The starting design is an antibody Fv that sits against a TrmB N-terminal domain-containing transcription regulator from Thermoprotei, meeting it almost entirely through the heavy chain.

Target: MILDRVFVKTLYMEVLETFLENPNTVMSISEISRKLNKNVGSVFRIIPELKRRNIVEELQVSPKRYAYRLNLDDPIVVRLYEFYISLRKTVEVPKPR

Starting design: VH: QVQLVQSGAEVKKPGSSVKVSCKASGGSISAHGISWVRQAPGQGLEWMGWILSVLGRINYAQKFQGRVIITADESSNTAYMELNSLKSEDTAVYYCAKGRLLFDKVSGELFPAYFVIWGQGTMVTVSS VL: DIVLTQTPLSLPVSLGDQASISCRSSQSLVDSDGDNFLHWYLQKPGQSPKLLIYKASNRASGVPDRFSGSGSGTDFTLKISRVEAEDLGVYFCSQSIQAPTITFGAGTKLELK

The two are predicted to dock like this:
Amino acid sequence: MILDRVFVKTLYMEVLETFLENPNTVMSISEISRKLNKNVGSVFRIIPELKRRNIVEELQVSPKRYAYRLNLDDPIVVRLYEFYISLRKTVEVPKPR
Amino acid sequence: QVQLVQSGAEVKKPGSSVKVSCKASGGSISAHGISWVRQAPGQGLEWMGWILSVLGRINYAQKFQGRVIITADESSNTAYMELNSLKSEDTAVYYCAKGRLLFDKVSGELFPAYFVIWGQGTMVTVSS
Amino acid sequence: DIVLTQTPLSLPVSLGDQASISCRSSQSLVDSDGDNFLHWYLQKPGQSPKLLIYKASNRASGVPDRFSGSGSGTDFTLKISRVEAEDLGVYFCSQSIQAPTITFGAGTKLELK
């Protein structure tokens, strides 16, 4: 997890980073839970807050199934993503000896 | 729901310039990758360029580099496309379109990858 | 430079027919995640283009399920299971694998016999 260099590590932040790591991907709650090795019920309780803040958008993928993707239609989310990429590049650069 | 409304039709002489506007409603222009696409009468679609104003990024198709200027004004929620040194072959309908941003792994940048909302089009006629 | 070749250029149909439109790319449109950066638009007579299918097989919001996209890599197909009058117009494929550049196929005109 890269965001814990700046913010307190919470499940909310882990779910947020999963979307930032997969900006082109539509993910179900089950897929997110597997990526994080967290229980589905815990992730289910985080997703509504990410929706309310416009960080993710909900897509109906079948009559009773929903999936989610990073909401790159929101200018705050676009800037958050660019911050994440910039932070990731900084952390992943090999350090001089 | 985002909508894009473009300025009205224009008739221009060769050698002049045209500036087409694209006003967004129902959302902020700043986050949208706004692309410009033209269509000559009876012809297909030709991409001209895009702007992602929140990040200050602009890209032009090589064919139009040096003749096209794409800008955005957040205060009026409006994008603009200016095409200079007009020729008769520039007669076309000019569309603005909002793109879905995807991350390109090769360039490492966000870009408007496909066009989810289109303006109504602006006819520009270039004639003597 | 990626070239998209659509076939046929004109497709005469009767209402209720199945229609199939091909888009071939000179280079692969699949990225390292397996996503195909190939998209389909419909331009009805006198209207702006409208997104039908994104990333080869995903229907855009509000697009009827009679539209389906398939294919991967270089060969892509748009199918309409039962053509309705509202489906008439010109179909364009588009690629975006070579960011920032966007290109379009020449179009396929779906028209009544």

With each chain numbered sequentially, CDR-H1 rests on target D74 and P75, while CDR-H2 lies along the helix carrying V78, R79 and E82. CDR-H3 covers target P23, N24, L72 and Y81 and forms salt bridges with E57 and D73. Light-chain K55 adds a hydrogen bond to the backbone of target N24. Every structure and binding outcome here is a computer prediction, not a measurement.

## Position 32

Heavy-chain H32, in CDR-H1, only grazes target D73. What does H32→L do?

Result: The mutant scores about level with the starting design, which remains the working design. Leucine finds no lasting contact, and heavy-chain A31 slips off target D74, apparently at little cost.

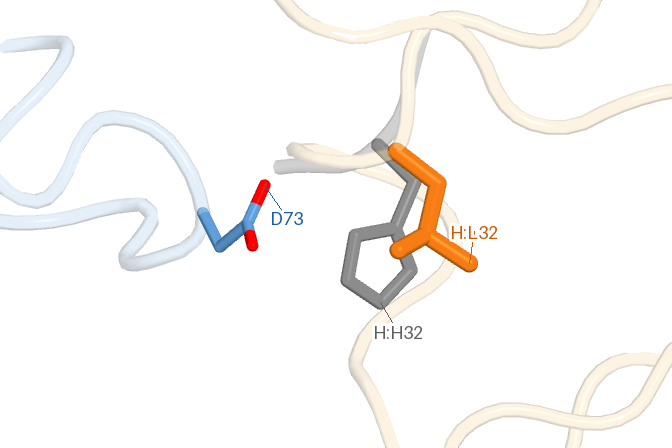
Heavy-chain H32→L beside target D73, with the old side chain gray, the new one orange and the target blue. In every panel, a dashed line is a polar contact in that particular model; some don't hold up in repeat predictions, and the text doesn't count them.

## Positions 54 and 102

Heavy-chain V54 nestles against target P75, V78 and R79, and L102 leans on target N24. How does V54→W with L102→Q fare?

Result: Computed binding goes down sharply, and no reliable pose emerges. Tryptophan may be too bulky for valine's place on the helix, though either mutation could be responsible.

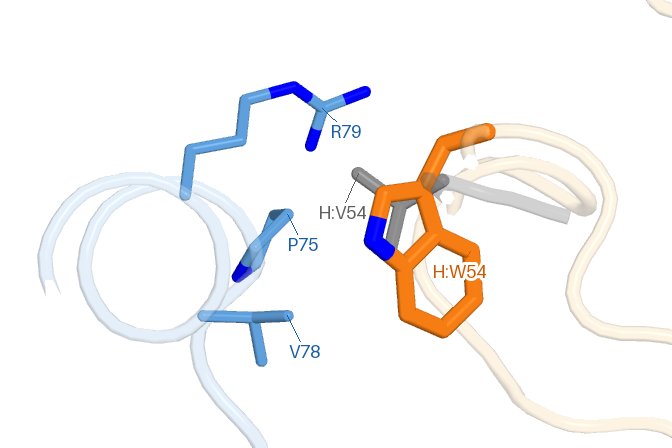
Heavy-chain V54→W with target P75, V78 and R79.

## Positions 103 and 110

In CDR-H3, heavy-chain F103 touches target P23 and Y81, while L110 touches target L72 and Y81. What follows from F103→T and L110→N?

Result: The pair scores far below the working design, with no dependable placement on the target. Two small polar side chains probably leave too little packing around Y81.

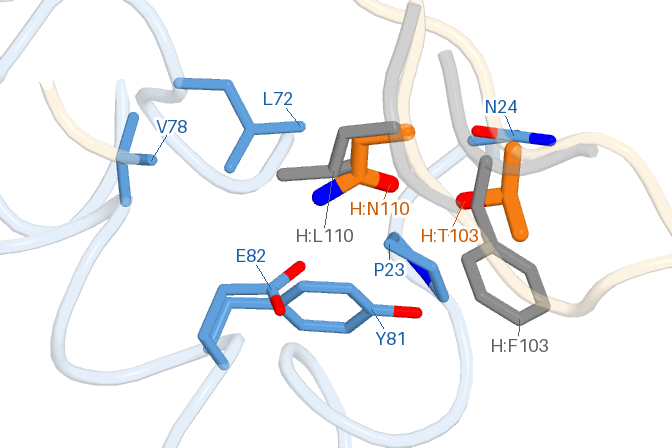
Heavy-chain F103→T and L110→N, laid onto the earlier pose near target P23, L72 and Y81.

## Positions 55 and 110

Heavy-chain L55 lies against target V78 and E82, and L110 against target L72 and Y81. What about L55→Y plus L110→M?

Result: Computed binding falls a long way, and the pose is uncertain. Both replacements keep considerable hydrophobic surface, which suggests that shape matters at one or both sites.

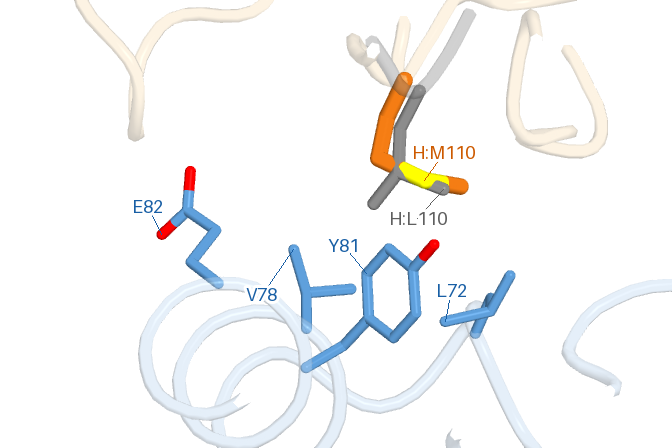
Heavy-chain L110→M among target L72, V78, Y81 and E82.

## Positions 30 and 103

Heavy-chain S30 brushes target P75. Heavy-chain F103 meets target P23 and Y81, and its backbone hydrogen-bonds to N24. What happens with S30→K and F103→L?

Result: This mutant scores above the working design and replaces it. Leucine keeps the same contacts, so an aromatic ring seems unnecessary, while lysine has no steady partner. The contacts do not explain the gain or say which mutation supplies it.

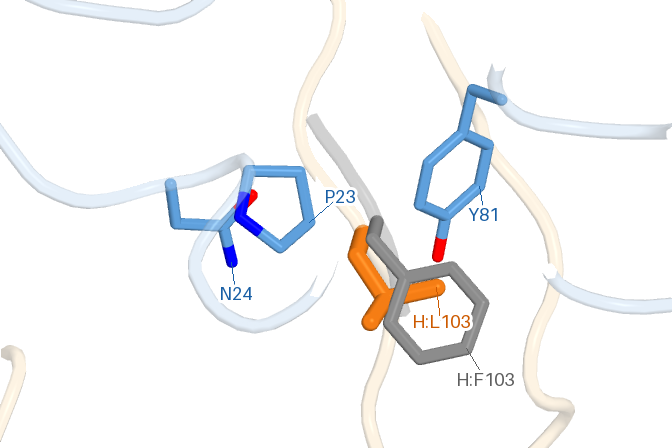
Heavy-chain F103→L with target P23, N24 and Y81.

## Position 103

Heavy-chain L103 now offers a nonpolar side chain to target P23 and Y81. How does L103→Q compare?

Result: Computed binding goes up, and Q103 joins the working design. Glutamine keeps the packing and the backbone bond to target N24, and adds a hydrogen bond to Y81. The backbone of heavy-chain G108 also bonds to that tyrosine. Glutamine probably suits the site because its methylene groups can pack while its amide satisfies a polar partner.

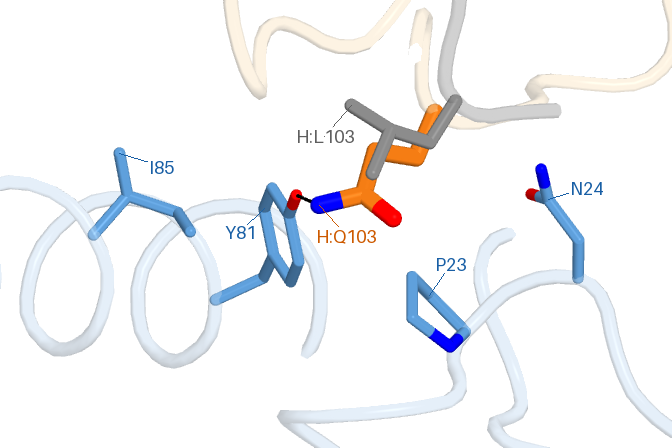
Heavy-chain L103→Q with target P23, N24, Y81 and I85.

## Positions 57 and 103

Heavy-chain R57, in CDR-H2, forms a salt bridge with target E82, and Q103 hydrogen-bonds to target Y81. What do R57→K and Q103→H do together?

Result: The mutant lands far below the working design. Histidine preserves glutamine's contacts, but the salt bridge disappears, as does the bond from heavy-chain G108 to Y81. Lysine may lack the reach of arginine's broad charged tip, although histidine could share the blame.

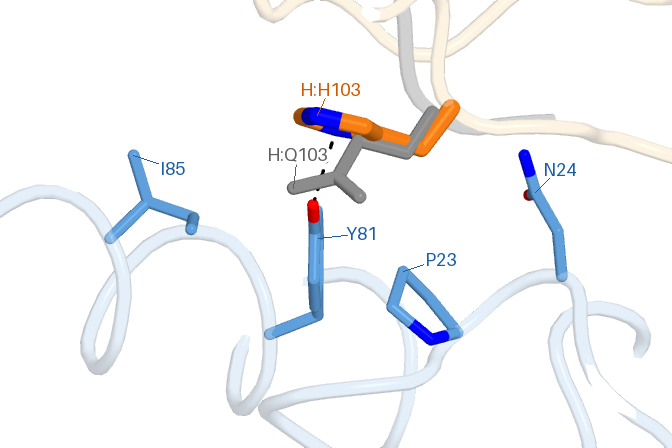
Heavy-chain Q103→H with target P23, N24, Y81 and I85.

## Positions 32 and 108

Heavy-chain H32 skims target D73, and G108, in CDR-H3, holds target Y81 through its backbone. Where do H32→L and G108→D lead?

Result: Computed binding rises, and both mutations enter the working design. Aspartate keeps the backbone bond, rests against target I85 and forms a salt bridge with R88. Leucine has no stable contact and made little difference alone earlier, so the aspartate is the likelier source of the gain.

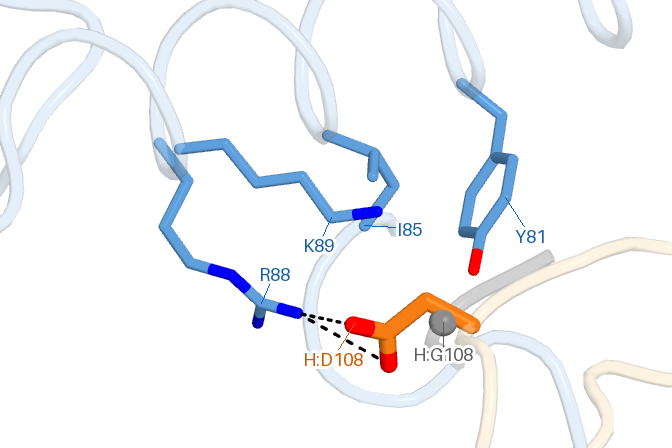
Heavy-chain G108→D with target Y81, I85, R88 and K89.

## Positions 54 and 110

Heavy-chain V54 sits on the target helix and bonds to R79 through its backbone, while heavy-chain L110 covers target L72 and Y81. What comes of V54→P with L110→N?

Result: The score drops far below the working design's, with no convincing pose. Proline could distort the CDR-H2 backbone, and asparagine puts an amide on a hydrophobic patch. Either might be enough.

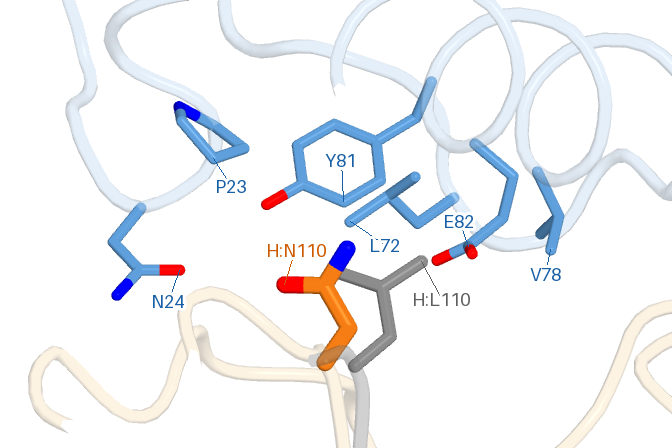
Heavy-chain L110→N, laid onto the earlier pose near target L72, V78 and Y81.

## Positions 102 and 110

Heavy-chain L102 rests on target N24, and L110 on target L72 and Y81. How do L102→A and L110→F play out?

Result: Computed binding goes down steeply. Alanine hardly reaches N24, while phenylalanine touches target P23 and V78 as well as L72 and Y81. Touching more need not mean fitting better: the ring may crowd the site, or the packing lost at N24 may be costly.

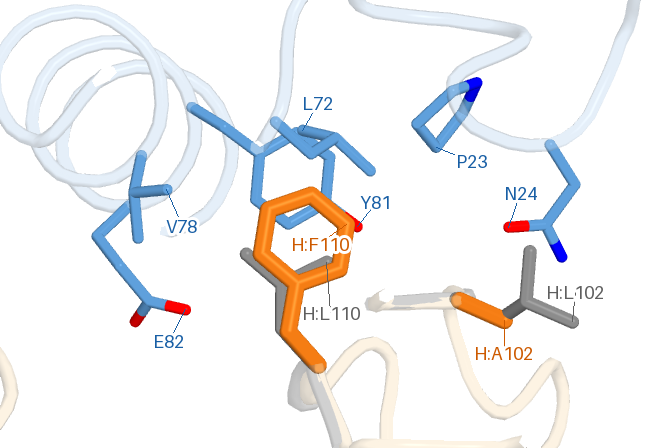
Heavy-chain L102→A and L110→F with target P23, N24, L72, V78 and Y81.

## Position 55

Heavy-chain L55 contacts target V78 and E82. Does moving its branch point, with L55→I, change anything?

Result: Computed binding is essentially unchanged, and the working design keeps leucine. Isoleucine stays on E82 but leaves V78, suggesting that this particular contact is dispensable.

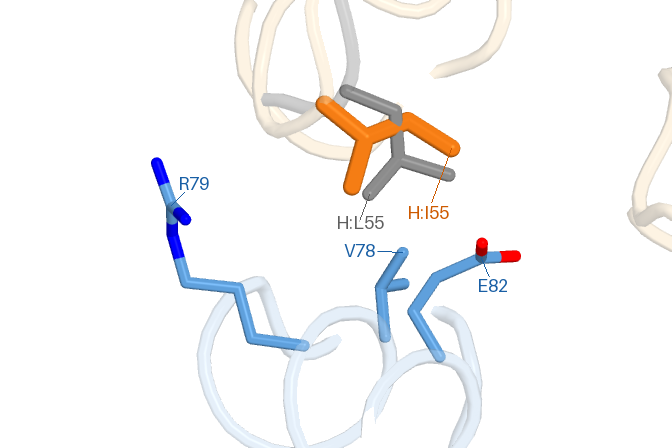
Heavy-chain L55→I with target V78, R79 and E82.

## Positions 107 and 108

Heavy-chain S107 just reaches target K89, and D108 engages target Y81, I85 and R88. What is the effect of S107→Y with D108→G?

Result: This pair scores far below the working design. Tyrosine still only grazes K89, and glycine retains the backbone bond to Y81 but gives up I85 and R88. That fits a useful role for aspartate, though a penalty from tyrosine cannot be excluded.

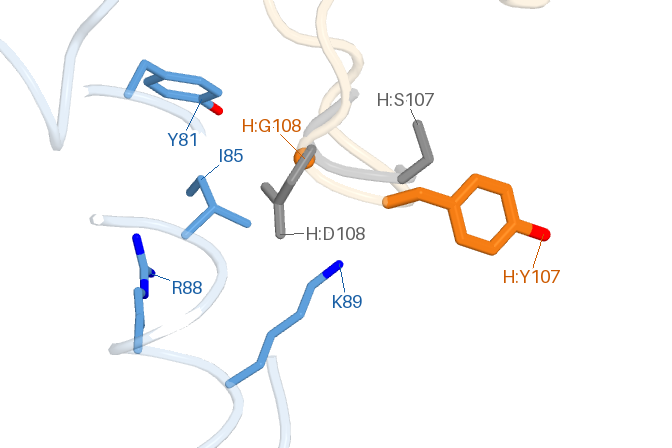
Heavy-chain S107→Y and D108→G with target Y81, I85, R88 and K89.

## Positions 55 and 102

Heavy-chain L55 meets target V78 and E82, and L102 meets target N24. What if the mutations are L55→K and L102→Y?

Result: A large fall in computed binding follows. Lysine touches E82 without forming a salt bridge and loses V78. Tyrosine stays on N24, but light-chain K55 loses its hydrogen bond there. An unpaired charge, a disturbance around N24 or both could be the cause.

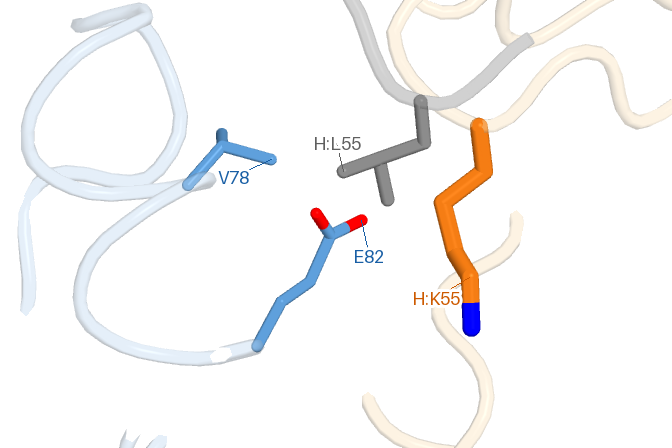
Heavy-chain L55→K with target V78 and E82.

## Position 110

Heavy-chain L110 spans target L72 and Y81. What does L110→T do on its own?

Result: The mutant scores far below the working design. Threonine keeps Y81 but no longer reaches L72. With nothing else mutated, this is the clearest sign that the site needs a nonpolar side chain long enough to bridge the two.

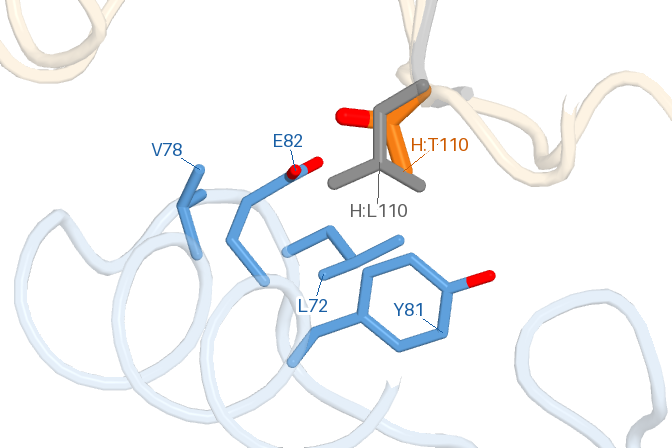
Heavy-chain L110→T among target L72, V78, Y81 and E82.

## Position 55 again

Heavy-chain L55 presents an aliphatic side chain to target V78 and E82. How does the aromatic L55→F compare?

Result: Computed binding goes down. Phenylalanine keeps both contacts, but neighbouring heavy-chain V54 comes away from target P75 and V78. The larger ring seems to fit at its neighbour's expense.

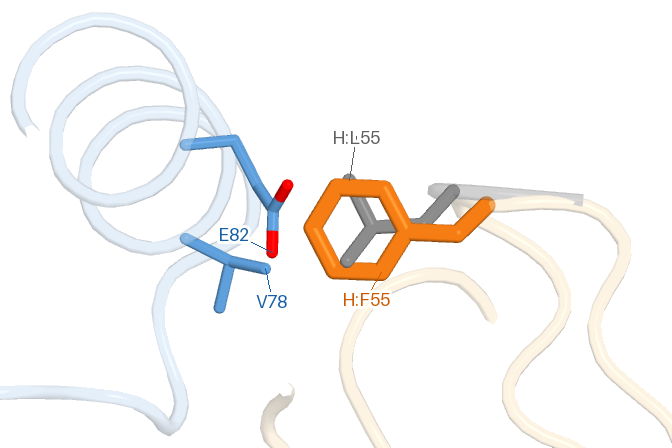
Heavy-chain L55→F with target V78 and E82.

## Positions 100 and 114

In CDR-H3, heavy-chain R100 forms salt bridges with target E57 and D73 while lying against the like-charged R69, which heavy-chain Y114 lightly touches. What do R100→W and Y114→Q bring?

Result: The score is far below the working design's. Tryptophan rests on target R69 and L72 without the salt bridges, and glutamine finds no steady partner. Elsewhere, heavy-chain R57 loses its bridge to E82, and heavy-chain L102 and Q103 lose their packing on N24 and Y81. Removing a charged anchor may shift the whole interface, though the mutations are not tested separately.

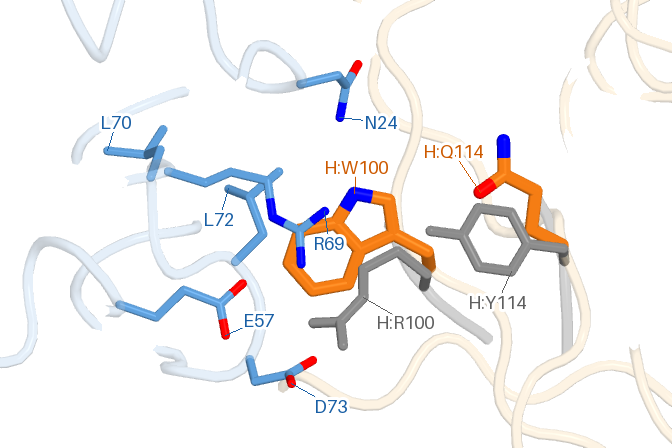
Heavy-chain R100→W and Y114→Q with target E57, R69, L72 and D73.

## Positions 100 and 101

Heavy-chain R100 pairs with target E57 and D73, and L101 leans on target L72. How does R100→L with L101→I turn out?

Result: Computed binding drops heavily, leaving no trustworthy pose. Leucine cannot pair with the two acids, a plausible cause, but isoleucine's different branching may also matter.

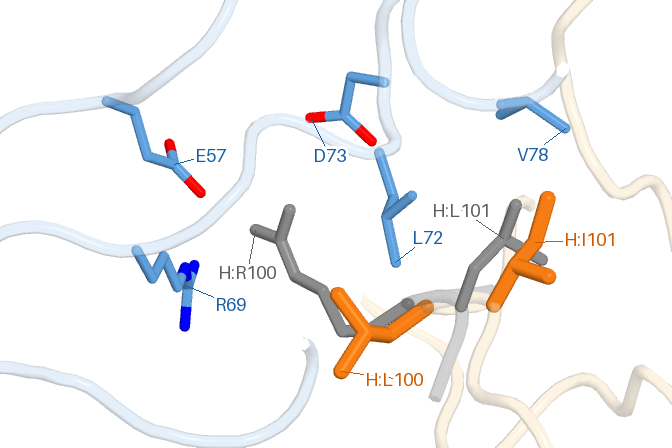
Heavy-chain R100→L and L101→I, laid onto the earlier pose near target E57, R69, L72 and D73.

## Positions 31 and 110

Heavy-chain A31 tucks against target D73, D74 and P75, and L110 against target L72 and Y81. What happens with A31→W and L110→W?

Result: The mutant scores far below the working design and cannot be placed with confidence. One or both sites probably lack room for tryptophan.

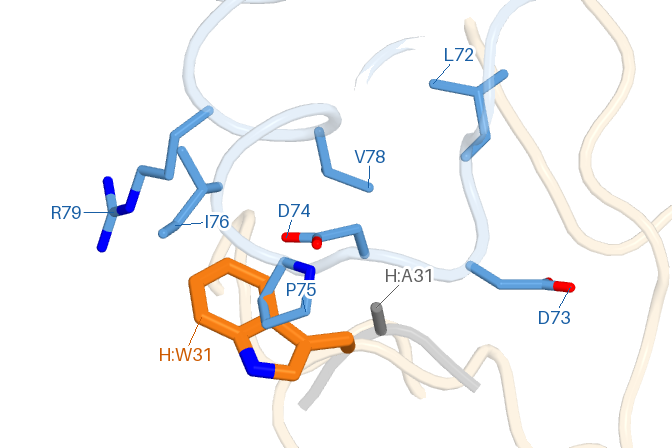
Heavy-chain A31→W, laid onto the earlier pose near target D73, D74 and P75.

## The overall best design

The best design carries heavy-chain S30→K, H32→L, F103→Q and G108→D. It scores far above the start and has a confidently predicted interface, in which heavy-chain K30 now rests on target P75.

Final design: VH: QVQLVQSGAEVKKPGSSVKVSCKASGGSIKALGISWVRQAPGQGLEWMGWILSVLGRINYAQKFQGRVIITADESSNTAYMELNSLKSEDTAVYYCAKGRLLQDKVSDELFPAYFVIWGQGTMVTVSS VL: DIVLTQTPLSLPVSLGDQASISCRSSQSLVDSDGDNFLHWYLQKPGQSPKLLIYKASNRASGVPDRFSGSGSGTDFTLKISRVEAEDLGVYFCSQSIQAPTITFGAGTKLELK

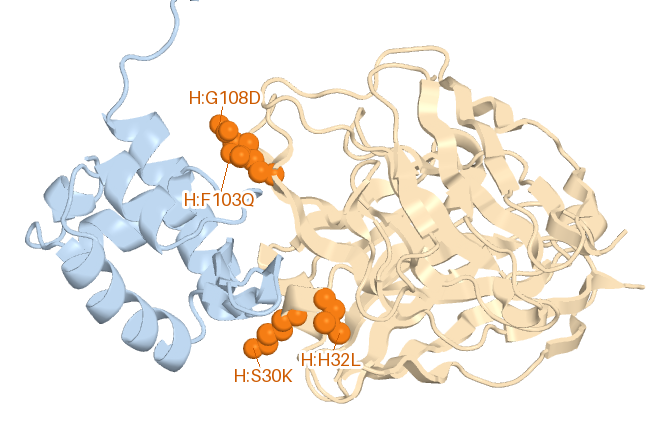
The whole final complex, with the target pale blue, the binder pale orange and the side chains that differ from the start as orange spheres.

## What this target wants

The predictions favor a CDR-H3 that combines snug hydrophobic packing with well-placed polar groups. Leucine at heavy-chain 110 bridges target L72 and Y81, and every mutant that replaces it scores far lower, although only threonine is tested alone. Glutamine at heavy-chain 103 both packs against target Y81 and hydrogen-bonds to it.

Around that core, the models favor complementary charges: heavy-chain D108 with target R88, heavy-chain R100 with target E57 and D73, and heavy-chain R57 with target E82. The evidence for each comes from paired mutations and is less direct. Against the target stretch from D73 to E82, compact nonpolar residues appear to fit best, with alanine at heavy-chain 31, valine at 54, and leucine or isoleucine at 55. Leucine at heavy-chain 102, beside target N24, also looks worth keeping.

The predictions argue against large rings at these close-fitting sites, against short polar residues at heavy-chain 110, and against giving up a salt bridge for extra packing.